# Changing a nanobody against NapD

How can a binder cover a surface that is partly oily and partly charged? This site on the chaperone NapD, from Burkholderiales, sets hydrophobic strand residues beside glutamates. Burying the former excludes water favorably, while burying the latter is costly without polar partners.

Target sequence: MTLPPTSGSSPPAELAPEIHIAGVLVHCRPAALARVERSVAALERAEPFQSSDDGKLVVVVESASSAGVVETIDAMRELPGVLDVSLVYQHAEPASSLEQEIDP

Starting nanobody: QVQLVESGGGLVQAGGSLRLSCAASGFDVSVWRMEWYRQAPGKEREGLAILHAGGHGTRYADSVKGRFTISRDNAKNTVYLQMNSLKPEDTAVYYCNVFMLEEGFRLERYWGQGTQVTVSA

Predicted starting complex, target first:
């Protein structure tokens, strides 16, 4: 299988901007799920991806740095209705122009 | 298996319009983040538009904002890129992708093969 154009691409001599992408699992009470999802969607670096009726929400966090990922996770822990926030997946890849706009 | 097939490219004069299609199979376009990219000869691939997962809106690169529109048709499991006011610098191969969760919370992008758009002066 040929590699996708983005996947596996490495910056050569001068480092290209990177985007750090994290999968984050947010636990909240089921009754708070809709509010938590809206609150997460309002965060600059976060995008709700999937939720379940039992109060689990999968969130994608994207930042130019590992520090920005951590800051966003910490912000989610502070949202009303959130019981727990766990980082469950992370990697970095070359940033596109759109991803660079996320972290200006 | 995840598959994406772009179509609708072609030759168009500057100022014209073109609508690209991205037919998806193996997943639901309404659930996951869908994106359009392009790559002109000798240039880095450029992100153009995002349709966020779960109906959370859209986002556009400054270079195409106001001229390009991403949309979807859930019944056809197809994503579109409407391109208006085309310029010669829009000449490129256009790709769609899906950004989705795999088993184990892995985040993956799956790409189509691309469709050529050529804008003549």
């Amino acid at each position: 299988m040929t590699l996708p154009p983005t996947s596996g691409s490495s910056p050569p001599a001068e480092l290209a901007p990177e985007i750090h992408i994290a999968g984050v699992l947010v636990h909240c009470r089921p009754a708070a799920l809709a509010r938590v999802e809206r609150s997460v969607a309002a965060l600059e670096r976060a995008e709700p991806f999937q939720s379940s009726d039992d109060g689990k929400l999968v969130v994608v966090v994207e930042s130019a740095s590992s520090a920005g990922v951590v800051e966003t996770i910490d912000a989610m822990r502070e949202l009303p209705g959130v019981l727990d926030v766990s980082l469950v997946y992370q990697h970095a890849e070359p940033a596109s122009s759109l991803e660079q706009e996320i972290d200006p | 298996q995840v598959q994406l097939v772009e179509s609708g490219g072609g030759l168009v004069q500057a100022g014209g319009s073109l609508r690209l299609s991205c037919a998806a199979s193996g997943f639901d376009v309404s659930v996951w983040r869908m994106e359009w990219y392009r790559q002109a000869p000798g240039k880095e691939r450029e992100g153009l538009a995002i349709l966020h997962a779960g109906g959370h809106g859209t986002r556009y690169a400054d270079s195409v904002k106001g001229r390009f529109t991403i949309s979807r048709d859930n019944a056809k499991n197809t994503v579109y890129l409407q391109m208006n006011s085309l310029k010669p610098e829009d000449t490129a191969v256009y790709y769609c992708n899906v950004f989705m969760l795999e088993e184990g919370f892995r985040l993956e992008r799956y790409w189509g093969q691309g469709t050529q758009v050529t804008v003549s002066a």

All structures and outcomes here are computed, so however plausible, they remain unmeasured. Numbering is sequential along each chain, with no antibody scheme. Each design changes one binder residue in the reference, the best design so far. Its contact partners are always target residues.

## Design 1: leucine in place of Phe99

With leucine at this CDR3 position, does the binder hold on differently?

Prediction: Yes, it loses hold. Phenylalanine packs against Ile21 and Phe49. The smaller leucine keeps only Phe49 and the pose shifts, suggesting poorer coverage of the hydrophobic patch in this setting.

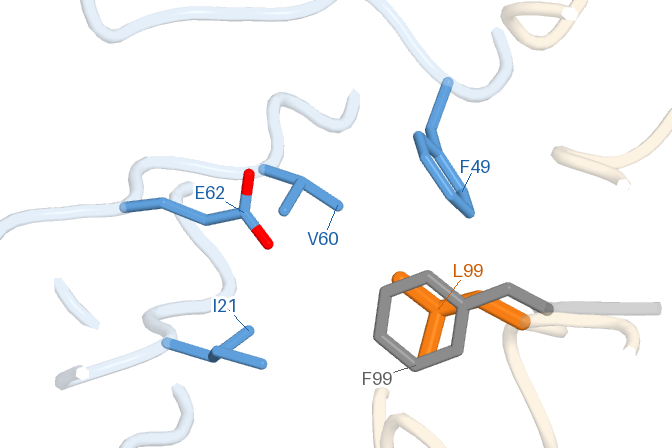
Leucine in place of Phe99 near Ile21 and Phe49, with the old side chain gray, the new orange and target residues blue. These views use one predicted model apiece and draw its polar contacts as dashes; some don't hold up in repeat predictions, and the text doesn't count them.

## Design 2: arginine in place of Leu107

Is arginine at this CDR3 position deleterious to binding?

Prediction: Yes, severely. Leucine rests on Val60 and Tyr89, whereas the variant has no reliable placement. A long, charged side chain probably suits this oily surface poorly.

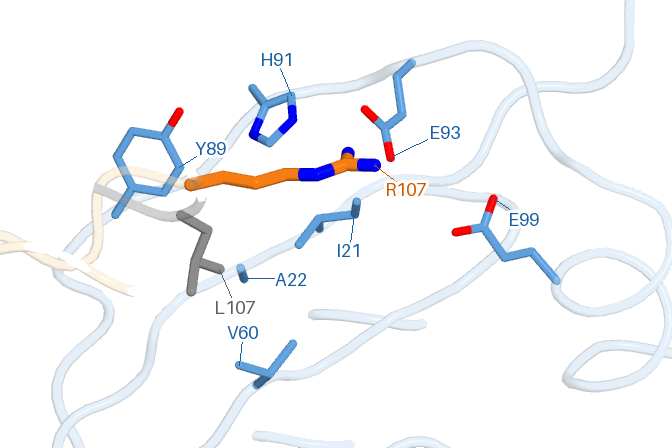
Arginine in place of Leu107, laid onto the earlier pose near Val60 and Tyr89.

## Design 3: tyrosine in place of Arg109

Might tyrosine here in CDR3 make a weaker binder?

Prediction: Yes, much weaker. Arginine forms salt bridges with Glu93 and Glu99. Neutral tyrosine cannot, which may explain why no convincing complex emerges.

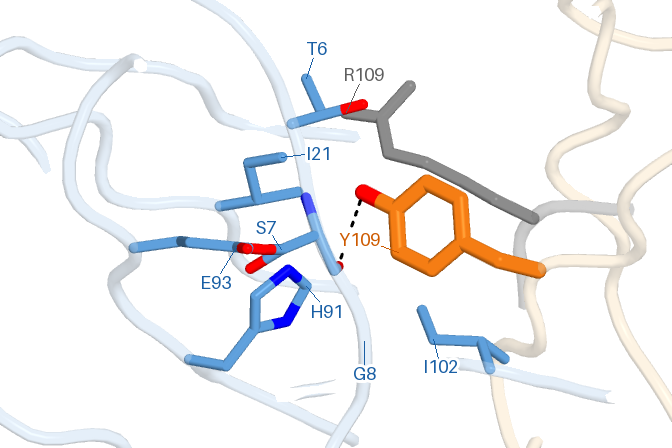
Tyrosine in place of Arg109, near Ile21, His91 and Glu93.

## Design 4: arginine in place of Leu101

Does arginine at this CDR3 position weaken binding?

Prediction: Yes, it does. Arginine keeps leucine's contact with Val58 and adds a hydrogen bond to Gln50, perhaps too little to offset its length and charge. The binder's Tyr37 and Gly47 also release target Ser96 and Ser97.

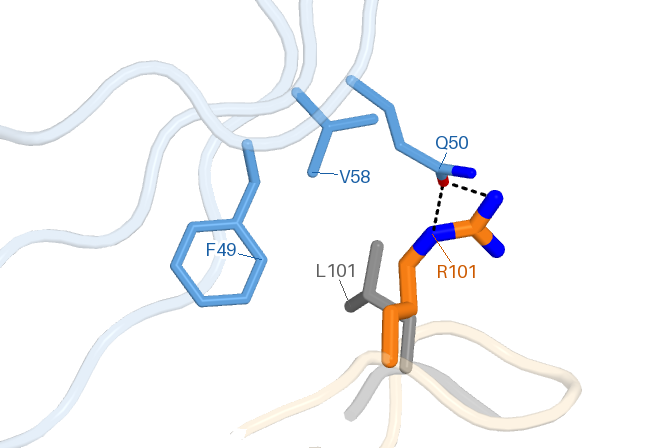
Arginine in place of Leu101, near Phe49, Gln50 and Val58.

## Design 5: isoleucine in place of Leu107

If we swap in isoleucine, does the hold change?

Prediction: Not really. Similarly sized and oily, isoleucine retains Val60 and Tyr89 and adds Ile21. The binder's Phe99 gains target Val60, while its Gly47 loses the backbone hydrogen bond to target Ser97.

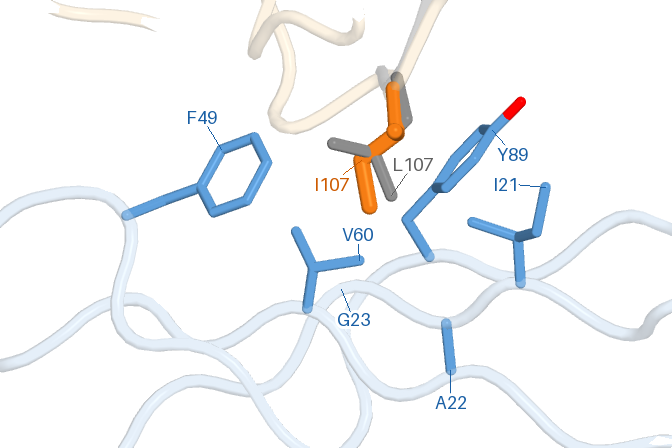
Isoleucine in place of Leu107, near Ile21, Val60 and Tyr89.

## Design 6: leucine in place of Phe105

Is leucine at this CDR3 position deleterious?

Prediction: No, it is neutral. Both side chains cover Val58 and Val88, so a ring seems unnecessary. The binder's Phe99 loses target Phe49 without evident cost.

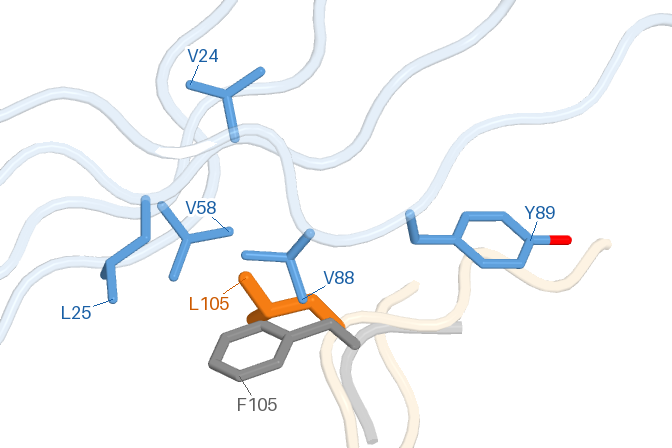
Leucine in place of Phe105, near Val58 and Val88.

## Design 7: valine in place of Leu101

Would valine make this a weaker binder?

Prediction: Not weaker, just equivalent. Valine keeps Val58 and adds Phe49, and the binder's His56 reaches target Ala41. The framework contacts lost in design 4 disappear here too, so their loss alone seems unlikely to explain that result.

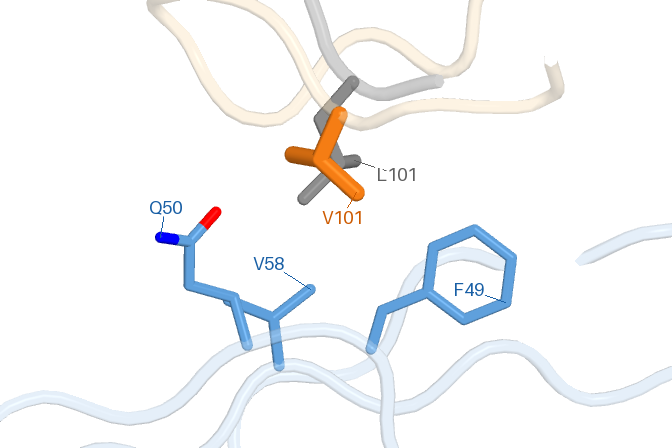
Valine in place of Leu101, near Phe49 and Val58.

## Design 8: glutamine in place of Arg109

Does glutamine weaken binding?

Prediction: Yes, greatly, leaving no dependable pose. Glutamine can hydrogen-bond but cannot replace the salt bridges to Glu93 and Glu99. Polarity without charge appears insufficient.

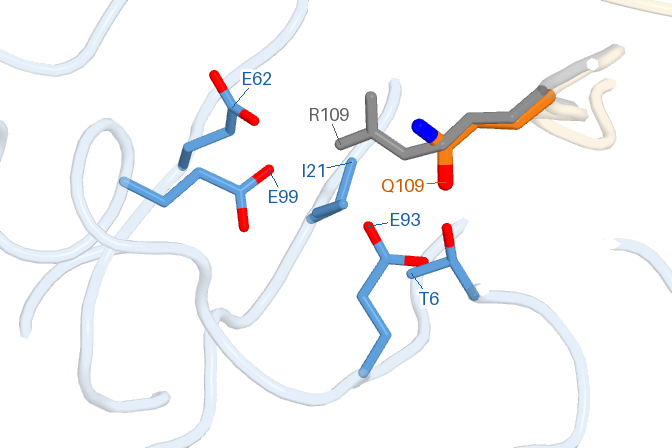
Glutamine in place of Arg109, laid onto the earlier pose near Glu62, Glu93 and Glu99.

## Design 9: valine in place of Phe105

With valine swapped in, does the binder grip differently?

Prediction: Not really; much as before. The shorter side chain gives up Val58 but keeps Val88, so modest hydrophobic contact seems enough here.

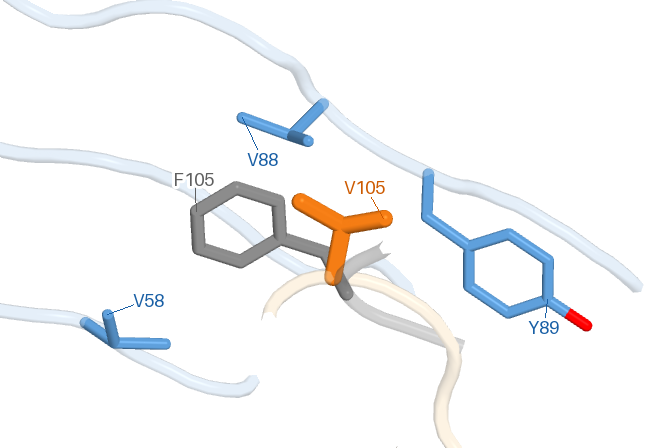
Valine in place of Phe105, near Val58, Val88 and Tyr89.

## Design 10: aspartate in place of Ala53

Is aspartate at this CDR2 position deleterious?

Prediction: Yes, deleterious. Alanine touches Phe49 and makes a backbone hydrogen bond to Glu47. Aspartate holds no lasting contact, plausibly because Glu47 repels it. The pose shifts, and the binder's His56 trades its hydrogen bond with target Glu37 for one with the target backbone at Ala41.

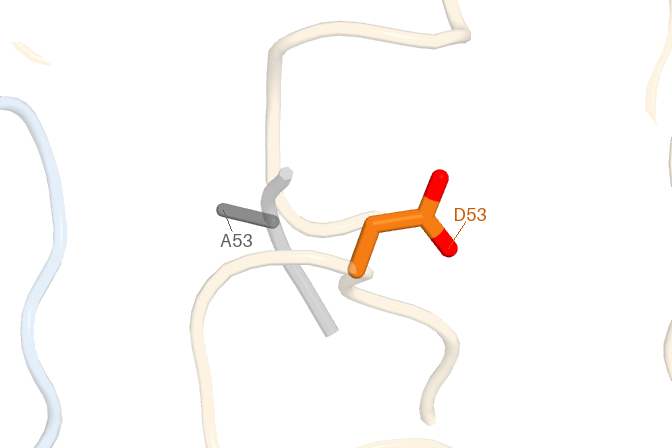
Aspartate in place of Ala53, with the old binder laid onto the new pose and no target residue close enough to draw.

## Design 11: methionine in place of Gly54

Might methionine here in CDR2 make a weaker binder?

Prediction: Not weaker; stronger, in fact. Glycine makes no stable contact, whereas flexible methionine lies against Glu37, Pro48, Phe49 and Gln50, apparently filling unused space. The binder's His56, Leu101 and Leu107 also gain target Ala41, Gln50 and Phe49, respectively. This design becomes the reference.

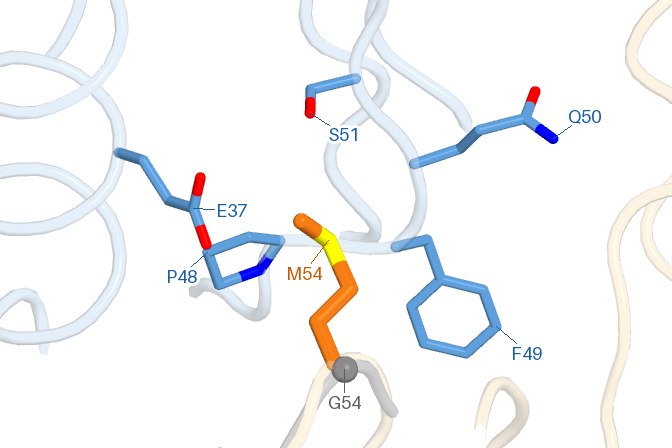
Methionine in place of Gly54, near Glu37, Pro48, Phe49 and Gln50.

## Design 12: proline in place of Leu107

Does proline weaken binding?

Prediction: No, it strengthens it. Proline keeps Val60 and Tyr89 and exchanges Phe49 for Ile21. Isoleucine reached the same residues without benefit, so proline's ring may help by restraining the loop. The new reference carries Met54 and Pro107.

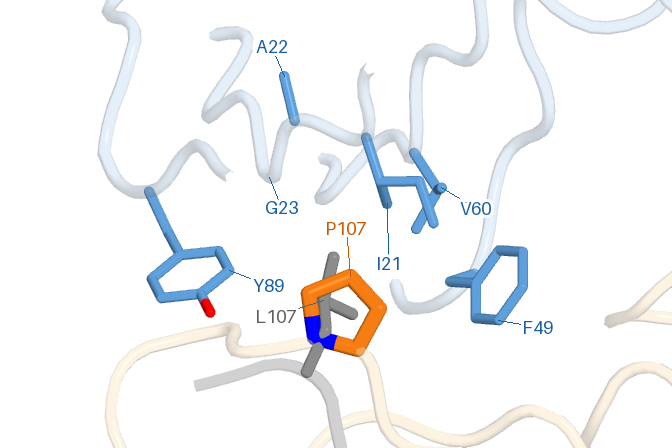
Proline in place of Leu107, near Ile21, Phe49, Val60 and Tyr89.

## Design 13: glutamine in place of Pro107

If we swap in glutamine, does the hold change?

Prediction: Not really. Glutamine keeps Ile21, gives up Val60 and Tyr89, and hydrogen-bonds to His91. The binder's Leu101 picks up target Val60 while leaving Gln50. A neutral polar residue with a partner can apparently match proline, which stays in the reference.

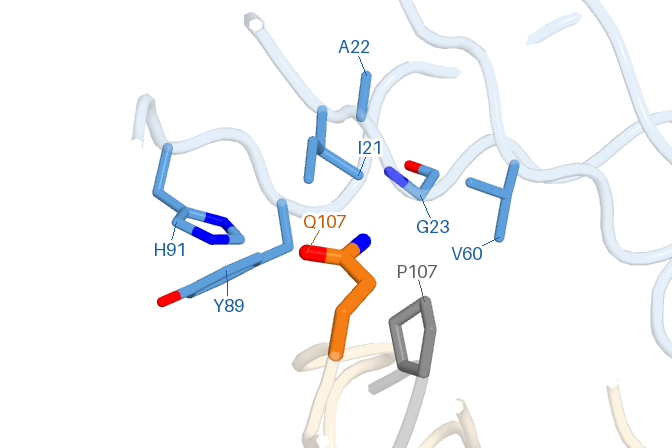
Glutamine in place of Pro107, near Ile21, Val60, Tyr89 and His91.

## Design 14: glutamine in place of Gly47

Is glutamine at this framework position deleterious?

Prediction: No, it is neutral. Glycine now only grazes Ser97, Leu98 and Gln100. Glutamine finds no persistent partner, and although the pose shifts, little seems to depend on this position.

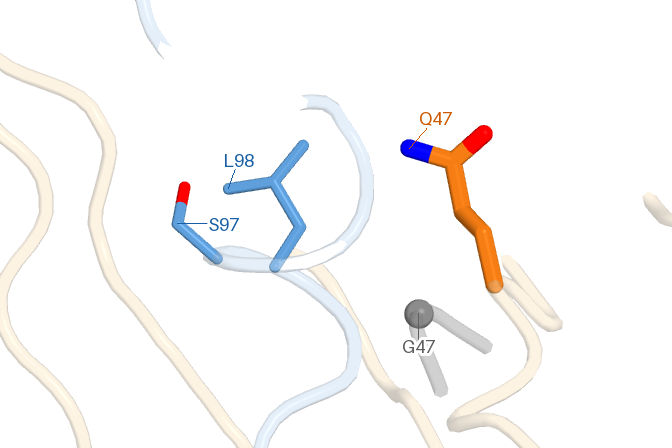
Glutamine in place of Gly47, near Ser97 and Leu98.

## Design 15: proline in place of Arg109

Would proline here make a weaker binder?

Prediction: Yes, far weaker, with no trustworthy pose. The reference's arginine pairs with Glu62 and Glu93. Proline may distort the loop, but what it shares with tyrosine and glutamine is the missing positive charge.

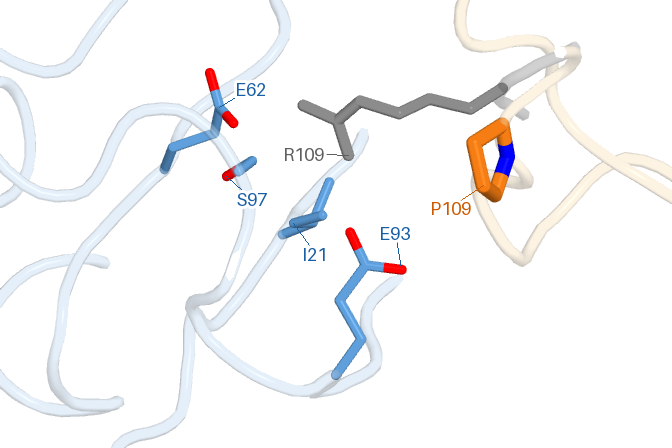
Proline in place of Arg109, laid onto the earlier pose near Glu62 and Glu93.

## Design 16: arginine in place of Pro107

Does arginine weaken binding in this reference?

Prediction: Yes, sharply. Proline sits against Ile21, Val60 and Tyr89, but arginine again leaves the placement uncertain. Since glutamine is tolerated, charge or length is a likelier obstacle than polarity.

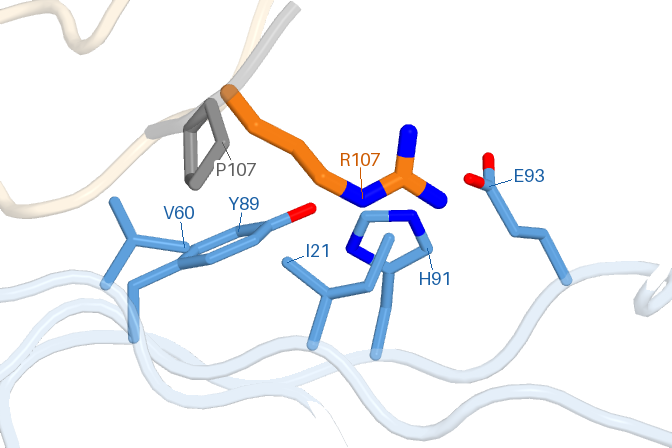
Arginine in place of Pro107, laid onto the earlier pose near Ile21, Val60 and Tyr89.

## Design 17: leucine in place of Phe99

With Met54 and Pro107 present, does swapping in leucine alter the hold?

Prediction: Yes, it holds on better. Leucine drops Val60 but, unlike in design 1, keeps both Ile21 and Phe49. As the pose shifts, the binder's Pro107 gains target Ala22 and its Arg45 gains target Leu98, while its Trp32 and His56 leave target Gln50 and Pro48. The earlier changes seem to let a smaller residue fit, though neither can be credited alone. This design becomes the reference.

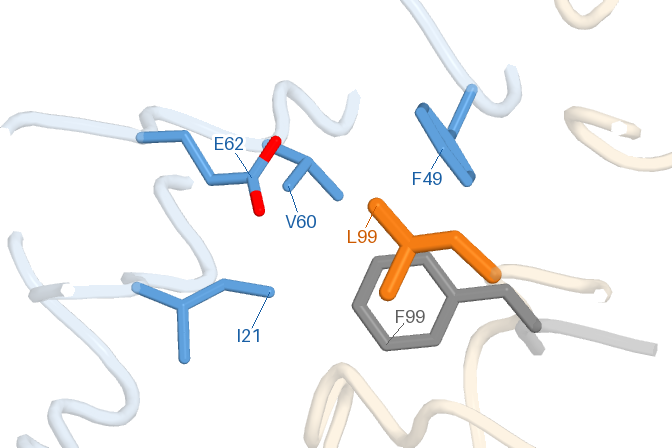
Leucine in place of Phe99, near Ile21, Phe49 and Val60.

## Design 18: phenylalanine in place of Leu101

Is phenylalanine here deleterious?

Prediction: Yes, strongly. The ring keeps Phe49 and Val58, loses Gln50 and adds Gly23 and Val60. The pose shifts, and the binder's Pro107 loses target Val60. The added contacts do not explain so large a drop; crowding is one possibility.

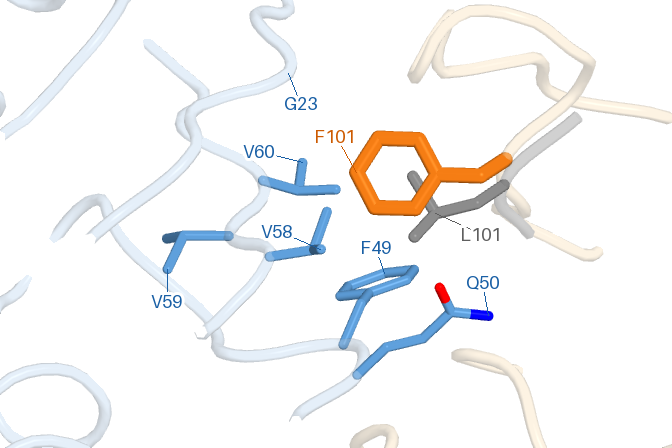
Phenylalanine in place of Leu101, near Gly23, Phe49, Val58 and Val60.

## The resulting design

Design 17 is the best overall, carrying Met54, Leu99 and Pro107. It is predicted to bind far better than the start, with a confidently modelled interface.

Final sequence: QVQLVESGGGLVQAGGSLRLSCAASGFDVSVWRMEWYRQAPGKEREGLAILHAMGHGTRYADSVKGRFTISRDNAKNTVYLQMNSLKPEDTAVYYCNVLMLEEGFRPERYWGQGTQVTVSA

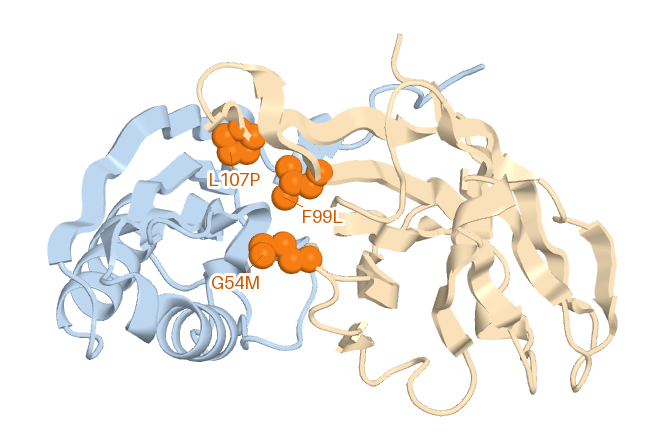
The final complex, with the target pale blue, the binder pale orange and the changed side chains as orange spheres.

## What this target wants

The predictions favor compact, nonpolar CDR3 side chains over the target's Ile21, Phe49, Val58, Val60 and Tyr89. Binder position 101 accepts leucine or valine, 107 does best with proline or glutamine, and 99 prefers leucine only in the background containing Met54 and Pro107. Position 105 tolerates hydrophobic residues of several sizes. In CDR2, Met54 adds packing around target Pro48 and Phe49.

The target's glutamates appear to want positive or hydrogen-bonding partners. Binder Arg109, finally paired with target Glu62, tolerates none of the replacements tried. Binder Arg33 pairs with target Glu47 and Glu62, while binder His52 and His56 hydrogen-bond to target Glu47 and Glu37, although these three positions are untested.

In the binder, the predictions argue against removing the charge at 109, aspartate at 53, arginine at 101 or 107, and phenylalanine at 101.